# Substitutions in a nanobody designed against a GDP/GTP pyrophosphokinase

The target was a GDP/GTP pyrophosphokinase from Enterobacterales, possibly a single domain of the enzyme. Its site comprised strand, loop and helix residues, mixing hydrophobic side chains with basic ones.

Target sequence: MADSGEMLDEVRSQVFDDRVYVFTPKGDVVDLPAGSTPLDFAYHIHSDVGHRCIGAKIGGRIVPFTYQLQMGDQIEIITQKQPKP

Starting nanobody sequence: QVQLVESGGGLVQAGGSLRLSCAASGFTSDDYIMAWYRQAPGKEREWVAAIIWSGGDTRYADSVKGRFTISRDNAKNTVYLQMNSLKPEDTAVYYCNVRLADDDGPLPDYWGQGTQVTVSA

This is the structural model for those sequences.
């Protein structure tokens, strides 16, 4: 539950609806443009993660790459099982 | 129990085509990723293509992009790999893989037994 001050700052930063804040499985916060997808998240973590990404799990479900990330989503990137160096 | 059965492999001349099938059973959820991997003699297993079942989104390895197409038949819980313009370097055992979503915990995955594809020069 966000504080009143955090809600106000969040509202100001979203006056033009331009950012979304999401979580890694470990709970780290990631700041991405509004409209970002799980693939955008994967590339933001590391280009190699983006290249190997074959899906994402959010809220216990595998989501399509057309899914737009929502505030507070926790995102687990699913990668190929045979990564090459 | 989850089972994956591949079929459609065989011997084909370079430039030819084959269509692989992977029939999945033992689960009813549409919340999974199906993928094809391949392993040539003396090489590590490598990813070929994947499809997210619920949206039909696809991704491909660079080596097969433009030649191979992964697709699905939702009613039959079956994924296909259409392989066109085959090359001798595509010779490998092709394996079907599924990764299932579970509410919490790791994504369990399951493998088929593989189907041999041999492309002669």
């Amino acid at each position: 539950m966000a504080d009143s001050g955090e809600m106000l700052d969040e509202v100001r930063s979203q006056v033009f609806d331009d950012r979304v804040y999401v979580f890694t499985p470990k709970g780290d916060v990631v700041d991405l443009p509004a409209g970002s997808t799980p693939l955008d998240f994967a590339y933001h973590i590391h280009s190699d993660v983006g290249h190997r990404c074959i899906g994402a799990k959010i809220g216990g479900r595998i989501v399509p790459f057309t899914y737009q990330l929502q505030m507070g989503d926790q995102i687990e990137i699913i990668t190929q099982k045979q990564p090459k160096p | 129990q989850v089972q994956l059965v591949e079929s459609g492999g065989g011997l084909v001349q370079a430039g030819g085509s084959l269509r692989l099938s992977c029939a999945a059973s033992g689960f009813t959820s549409d919340d999974y990723i199906m993928a094809w991997y391949r392993q040539a003699p003396g090489k590590e297993r490598e990813w070929v293509a994947a499809i997210i079942w619920s949206g039909g989104d696809t991704r491909y390895a660079d080596s097969v992009k433009g030649r191979f197409t992964i697709s699905r038949d939702n009613a039959k819980n079956t994924v296909y790999l259409q392989m066109n313009s085959l090359k001798p370097e595509d010779t490998a055992v092709y394996y079907c893989n599924v990764r299932l979503a579970d509410d919490d915990g790791p994504l369990p995955d399951y493998w088929g037994q593989g189907t041999q594809v041999t492309v002669s020069a």

All structures and binding effects were computed estimates and would require experimental confirmation. Residues were numbered sequentially along each chain, without an antibody numbering scheme. Every substitution was in the nanobody, either in its framework or in its binding loops, CDR1 to CDR3. Each mutant was made from and compared with the reference, the best design up to that point, and only improvements were carried forward.

## 1. Ile33 to Leu

Ile33 in CDR1 packed against target Ile54, Ile62 and Ile78. The binder with Leu was a weaker predicted hit than the reference. Leu33 retained only Ile54, and binder Ile52 lost contact with target Phe65. Because the two side chains are isomers, the hydrophobic patch probably discriminated by branching.

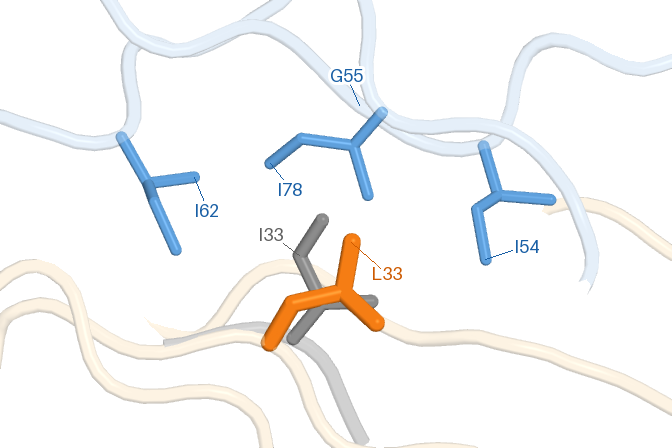
Ile33 to Leu near target Ile54, Ile62 and Ile78, with the old side chain gray, the new one orange and target residues blue. The close-ups each come from a single predicted structure, whose polar contacts are dashed; the text follows the consensus of the predictions, so the two can differ.

## 2. Ala101 to Thr

Ala101 in CDR3 rested on target Ile62. Following substitution with Thr, predicted binding was reduced. Thr101 kept the same contact, so the contacts did not explain the loss.

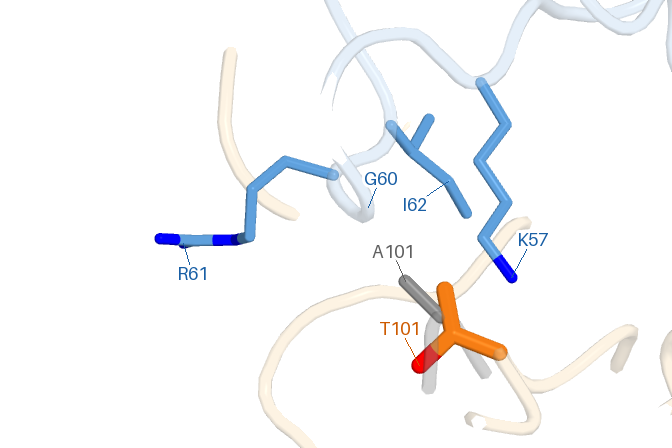
Ala101 to Thr near target Lys57, Arg61 and Ile62.

## 3. Asp57 to Leu and Leu107 to Val

Asp57 in CDR2 lay against target Pro64 and Phe65 and hydrogen-bonded to the Phe65 backbone, while Leu107 in CDR3 contacted target Ile78. All told, the mutant was predicted to bind far more weakly. It could not be placed reliably on the target. Leu lacks a hydrogen-bonding side chain and Val has a shorter reach, but their effects could not be separated.

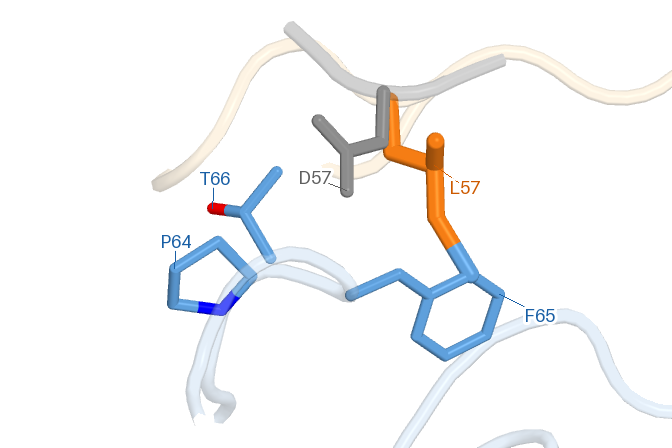
Asp57 to Leu near target Pro64, Phe65 and Thr66.

## 4. Ile52 to Pro

Ile52 in CDR2 packed against target Phe65. On assessment, Pro appeared to hurt predicted binding severely. No dependable binding orientation emerged. Proline restricts the backbone and lacks an amide hydrogen, so it may have distorted CDR2 as well as removing the Ile side chain.

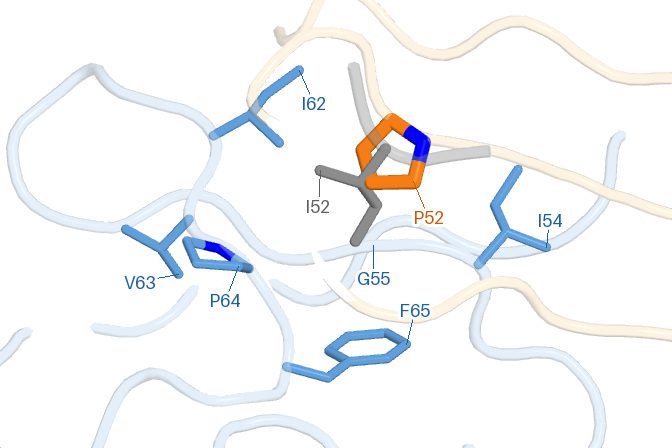
Ile52 to Pro near target Ile54, Ile62 and Phe65.

## 5. Asp57 to Ser

Asp57 touched target Pro64 and Phe65 and bonded to the Phe65 backbone. Engineered into the reference, Ser roughly preserved predicted binding. Ser57 gave up Pro64 but kept both the packing and the hydrogen bond at Phe65, suggesting that a small polar group sufficed without a negative charge.

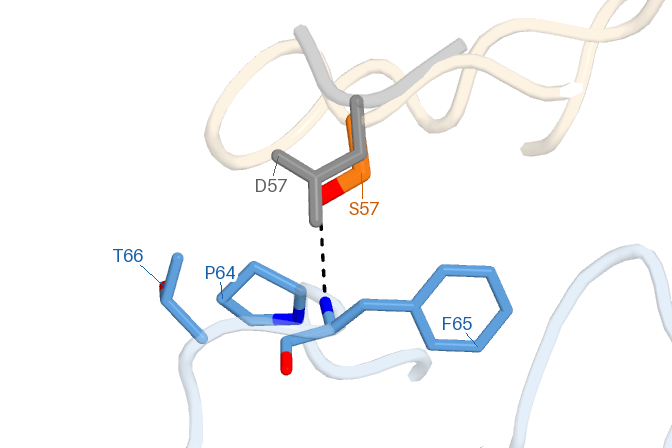
Asp57 to Ser near target Pro64, Phe65 and Thr66.

## 6. Ala50 to Val and Asp109 to Trp

Ala50 in CDR2 contacted target Ile54, and Asp109 in CDR3 packed and formed a salt bridge with target Lys81. Together, the substitutions made the modelled binder bind much worse. Val50 stayed on Ile54, whereas Trp109 only grazed target Ile54, Ile78 and Thr79. The salt bridge disappeared, and binder Tyr37 and Trp111 stopped packing on Lys81. Disruption around this lysine was a plausible cause, although crowding by Val50 could not be excluded.

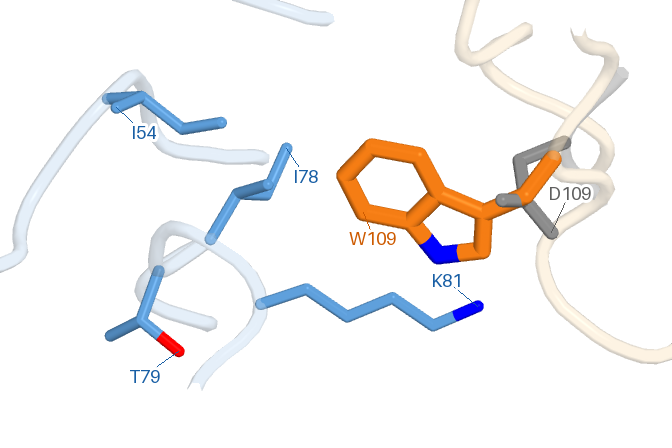
Asp109 to Trp near target Ile78, Thr79 and Lys81.

## 7. Asp31 to Ser

Asp31 in CDR1 lay against target Arg61. The binder with Ser was predicted to be a hit comparable to the reference. Ser31 exchanged that packing for a hydrogen bond to the target Ile62 backbone, apparently an even trade.

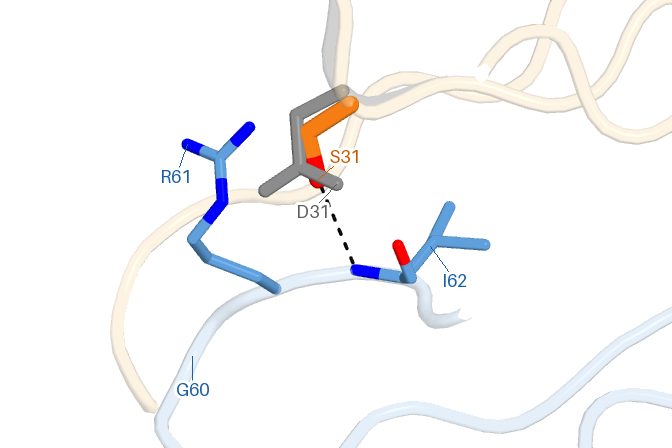
Asp31 to Ser near target Gly60, Arg61 and Ile62.

## 8. Ile52 to Ser

Ile52 sat against the ring of target Phe65. Following substitution with Ser, predicted binding was greatly reduced. Ser52 made no persistent target contact, and a new contact between binder Ile33 and target Gly55 did not compensate. A short polar side chain probably left this hydrophobic surface poorly covered.

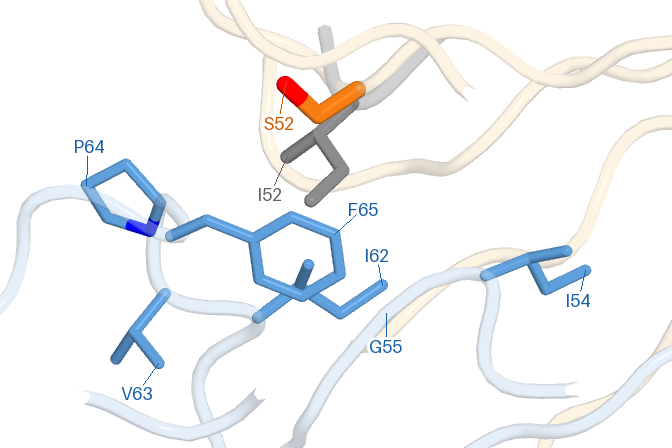
Ile52 to Ser near target Ile54, Gly55, Ile62 and Phe65.

## 9. Arg99 to Val

Arg99 in CDR3 packed on target Ile78 and hydrogen-bonded to the target Thr79 backbone, with its positive charge close to target Lys81. All told, the Val mutant was expected to bind about as well as the reference. Val99 only brushed target Ile62, Ile78 and Lys81. Relief of charge repulsion may have been offset by the lost packing and hydrogen bond.

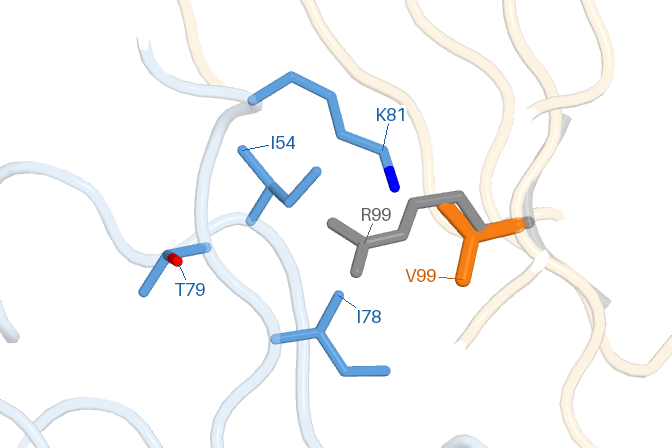
Arg99 to Val near target Ile78, Thr79 and Lys81.

## 10. Gly55 to Trp

Gly55 in CDR2 made only glancing contact with target Pro64. On assessment, Trp appeared to help predicted binding, and the mutant became the reference. Trp55 packed against target Val63 and Pro64 and hydrogen-bonded to the target Ile62 backbone, although binder Arg99 lost its packing on target Ile78. The indole ring, which offers a broad nonpolar face and a hydrogen-bond donor, probably exploited a surface that glycine had left uncovered.

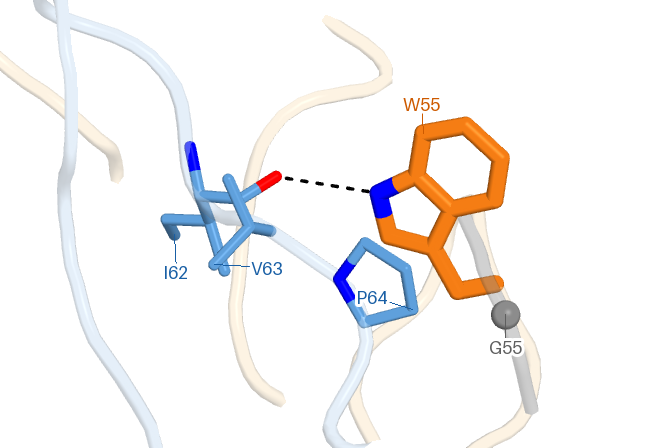
Gly55 to Trp near target Ile62, Val63 and Pro64.

## 11. Leu100 to Tyr

Leu100 in CDR3 had no persistent contact with the target. Engineered into the reference, Tyr left predicted binding essentially intact. Tyr100 likewise stayed clear of the target, which probably explained the tolerance.

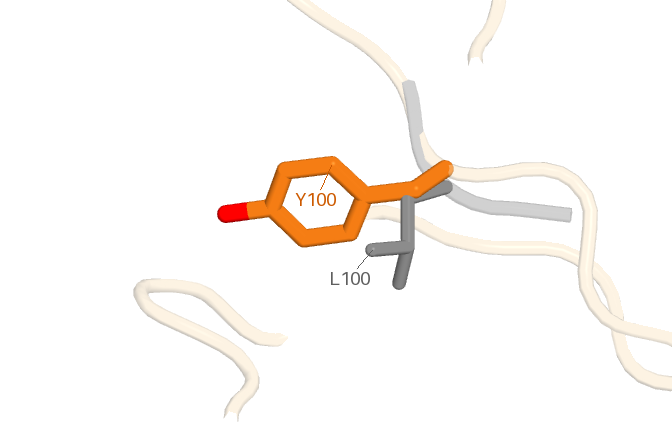
Leu100 to Tyr, with no target residue close enough to be drawn.

## 12. Arg59 to Asp

Arg59 in CDR2 packed against target Leu39 and Phe65 and hydrogen-bonded to the backbone of target Gly50 and Cys53. Asp made the modelled binder bind far worse. The arrangement of the complex became uncertain. Arginine can reach backbone carbonyls and donate hydrogen bonds to them, whereas the short, negative Asp could presumably replace neither those bonds nor the packing.

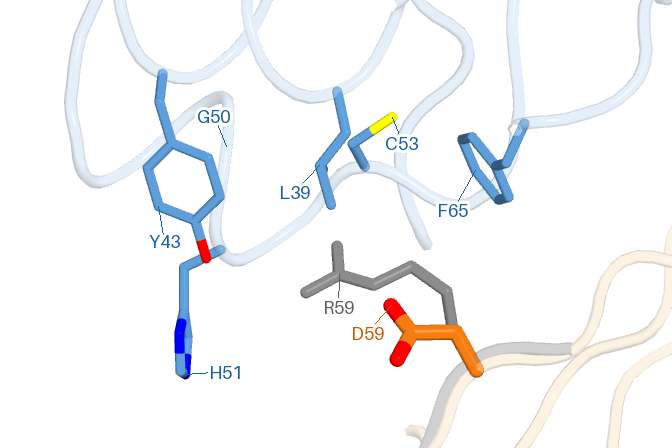
Arg59 to Asp, laid onto the earlier design's pose, near target Leu39, Gly50, Cys53 and Phe65.

## 13. Arg99 to Gln

In this reference, Arg99 bonded to the target Thr79 backbone and lay against the like-charged target Lys81. The binder with Gln was a comparable predicted hit. Gln99 retained the Lys81 packing but lost the hydrogen bond. As with Val, removing the charge appeared insufficient for a gain.

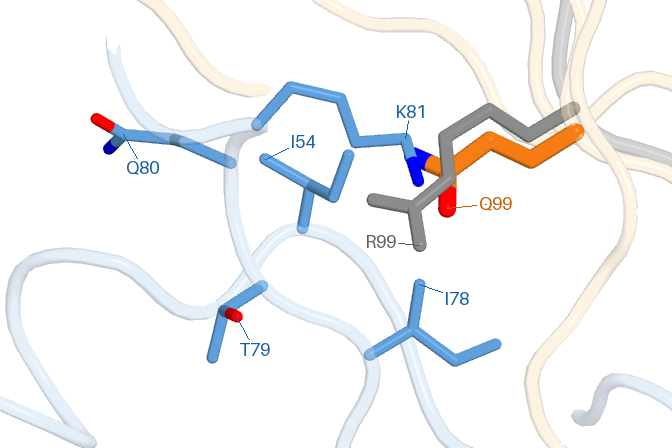
Arg99 to Gln near target Ile78, Thr79 and Lys81.

## 14. Asp31 to Asn and Tyr32 to Arg

In CDR1, Asp31 now packed on target Arg61 and Ile62, with a salt bridge to the former and a hydrogen bond to the backbone of the latter. Tyr32 only skimmed Ile62. Following both substitutions, predicted binding was enhanced, and the mutant became the reference.

Asn31 lost the salt bridge and Ile62 packing, kept the other contacts and added a hydrogen bond to the target Gly60 backbone. Arg32 remained marginal to the interface. An amide, which can both donate and accept hydrogen bonds, may have suited this loop, but neither substitution was tested alone.

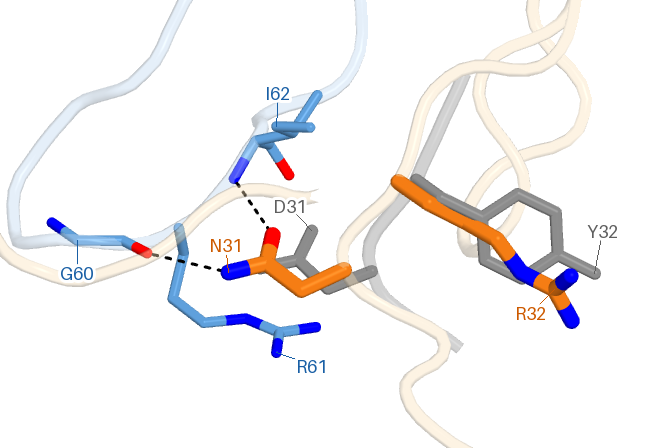
Asp31 to Asn and Tyr32 to Arg near target Gly60, Arg61 and Ile62.

## 15. Ile33 to Phe and Asp57 to Tyr

Ile33 contacted target Ile54, Ile62 and Ile78, while Asp57 packed on target Pro64 and Phe65 and bonded to the Phe65 backbone. All told, the mutant was predicted to bind much more weakly. Modelling yielded no trustworthy complex. Either aromatic ring, or both, may have overfilled a closely fitted position.

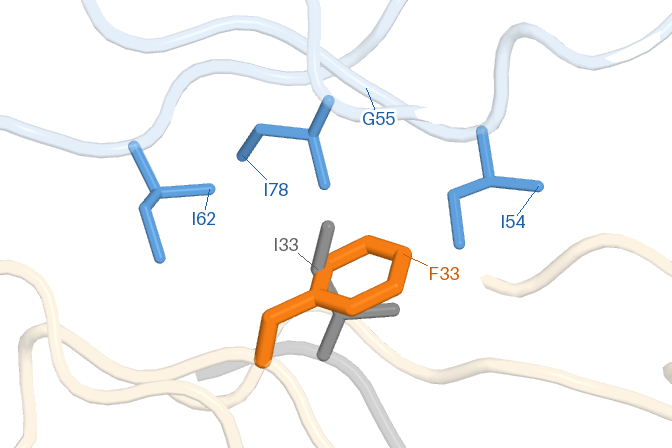
Ile33 to Phe near target Ile54, Ile62 and Ile78.

## 16. Trp55 to Asp

Trp55 covered target Val63 and Pro64 and bonded to the target Ile62 backbone. On assessment, Asp appeared to hurt predicted binding. Asp55 retained only the Pro64 contact, supporting the inference that the size and hydrogen bonding of the indole mattered.

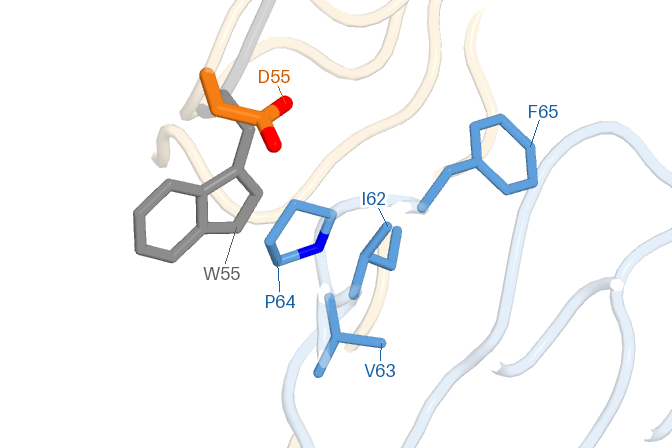
Trp55 to Asp near target Ile62, Val63 and Pro64.

## 17. Ile52 to Met and Asp109 to Ser

Ile52 packed against target Ile62 and Phe65, and Asp109 held target Lys81 through packing and a salt bridge. Engineered into the reference, the pair greatly loosened predicted binding.

Met52 kept the contacts of Ile, but Ser109 touched target Pro83 in place of Lys81. Binder Tyr37 shifted from Lys81 to target Gln80 and Gln82, binder Glu44 lost Pro83, and binder Arg99 gained a hydrogen bond to the Lys81 backbone. Loss of the salt bridge may have allowed this rearrangement, although a contribution from Met52 remained possible.

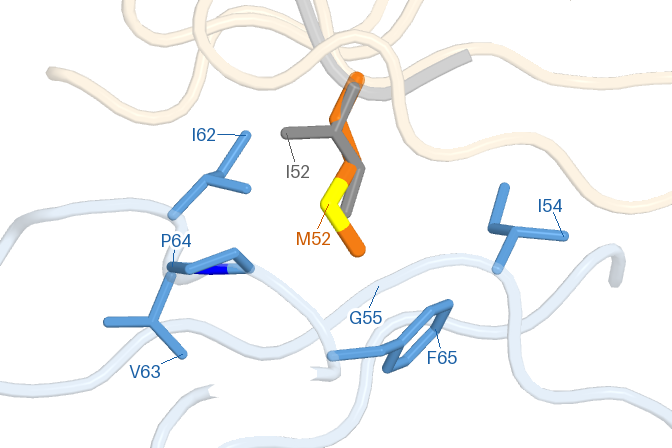
Ile52 to Met near target Ile54, Ile62 and Phe65.

## 18. Asp57 to Gly

Asp57 still contacted target Pro64 and Phe65 and bonded to the Phe65 backbone. Gly made the modelled binder bind worse. Gly57 lost the hydrogen bond and scarcely reached Phe65. Since Ser had been tolerated earlier, the position seemed to need at least a small side chain able to pack and hydrogen-bond.

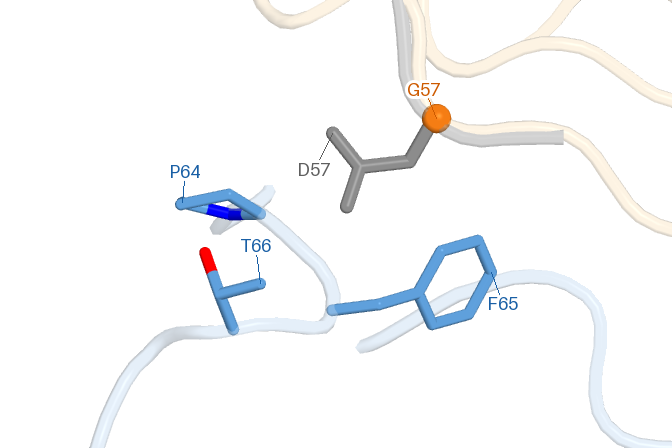
Asp57 to Gly near target Pro64, Phe65 and Thr66.

## 19. Arg99 to Ile

Arg99 bonded to the target Thr79 backbone and packed beside the positive charge of target Lys81. The binder with Ile was a stronger predicted hit and became the reference. Ile99 packed against both target Ile78 and Lys81, and binder Ala101 gained packing and a backbone hydrogen bond with target Lys57. Val and Gln, tested in earlier references, had also removed the charge, so the advantage probably lay in a nonpolar side chain long enough to pack well on Ile78.

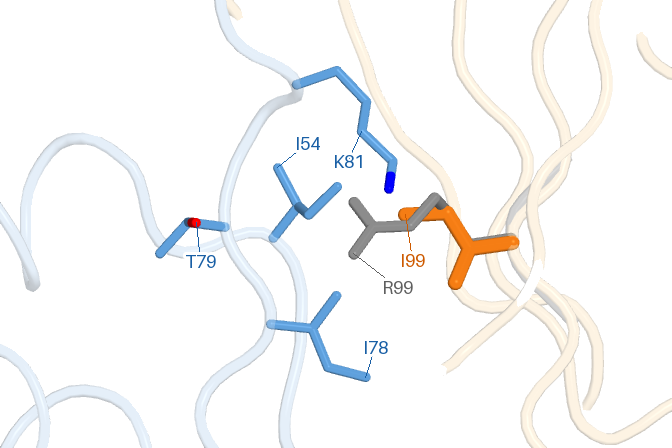
Arg99 to Ile near target Ile54, Ile78 and Lys81.

## Final design

The best design carried Asp31 to Asn, Tyr32 to Arg, Gly55 to Trp and Arg99 to Ile. It was predicted to bind far better than the starting nanobody, and its interface was modelled with confidence.

Final nanobody sequence: QVQLVESGGGLVQAGGSLRLSCAASGFTSDNRIMAWYRQAPGKEREWVAAIIWSWGDTRYADSVKGRFTISRDNAKNTVYLQMNSLKPEDTAVYYCNVILADDDGPLPDYWGQGTQVTVSA

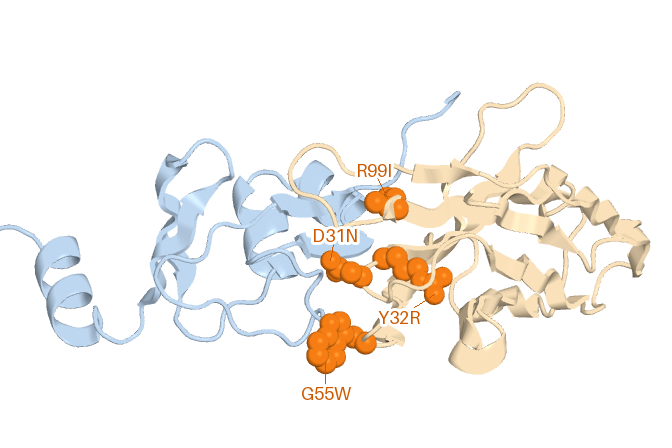
The final complex, with the target pale blue, the binder pale orange and side chains differing from the start as orange spheres.

## What the predictions favored for this target

The predictions favored closely fitted nonpolar side chains over target Ile54, Ile62, Phe65 and Ile78. Binder Ile33, Ile52 and Ile99 served this purpose, supported by Trp47, Ala50, Ala101 and Leu107. Binder Trp55 extended the coverage to target Val63 and Pro64.

Around this patch, the predictions favored hydrogen bonds to the target backbone. These came from the long donor side chain of binder Arg59, from Trp55 and from a small polar residue, Asp or Ser, at position 57. Binder Asn31 also supplied them, although its benefit was seen only together with Arg32.

The target's basic residues were met by acidic partners in the final model. Target Arg61 paired with binder Asp30, and target Lys81 with binder Asp109, flanked by framework Tyr37 and Trp111. Both mutants lacking Asp109 fared much worse, though each carried a second substitution.

In the binder, the predictions argued against Leu at 33, Pro or Ser at 52, Asp at 55 or 59, Gly at 57 and Thr at 101. Phe at 33, Leu or Tyr at 57, Val at 50 or 107 and Met at 52 were suspect, but were tested only in pairs. Overall, the models favored covering unused nonpolar surface while preserving the existing close fit and the polar anchors at binder positions 57, 59 and 109.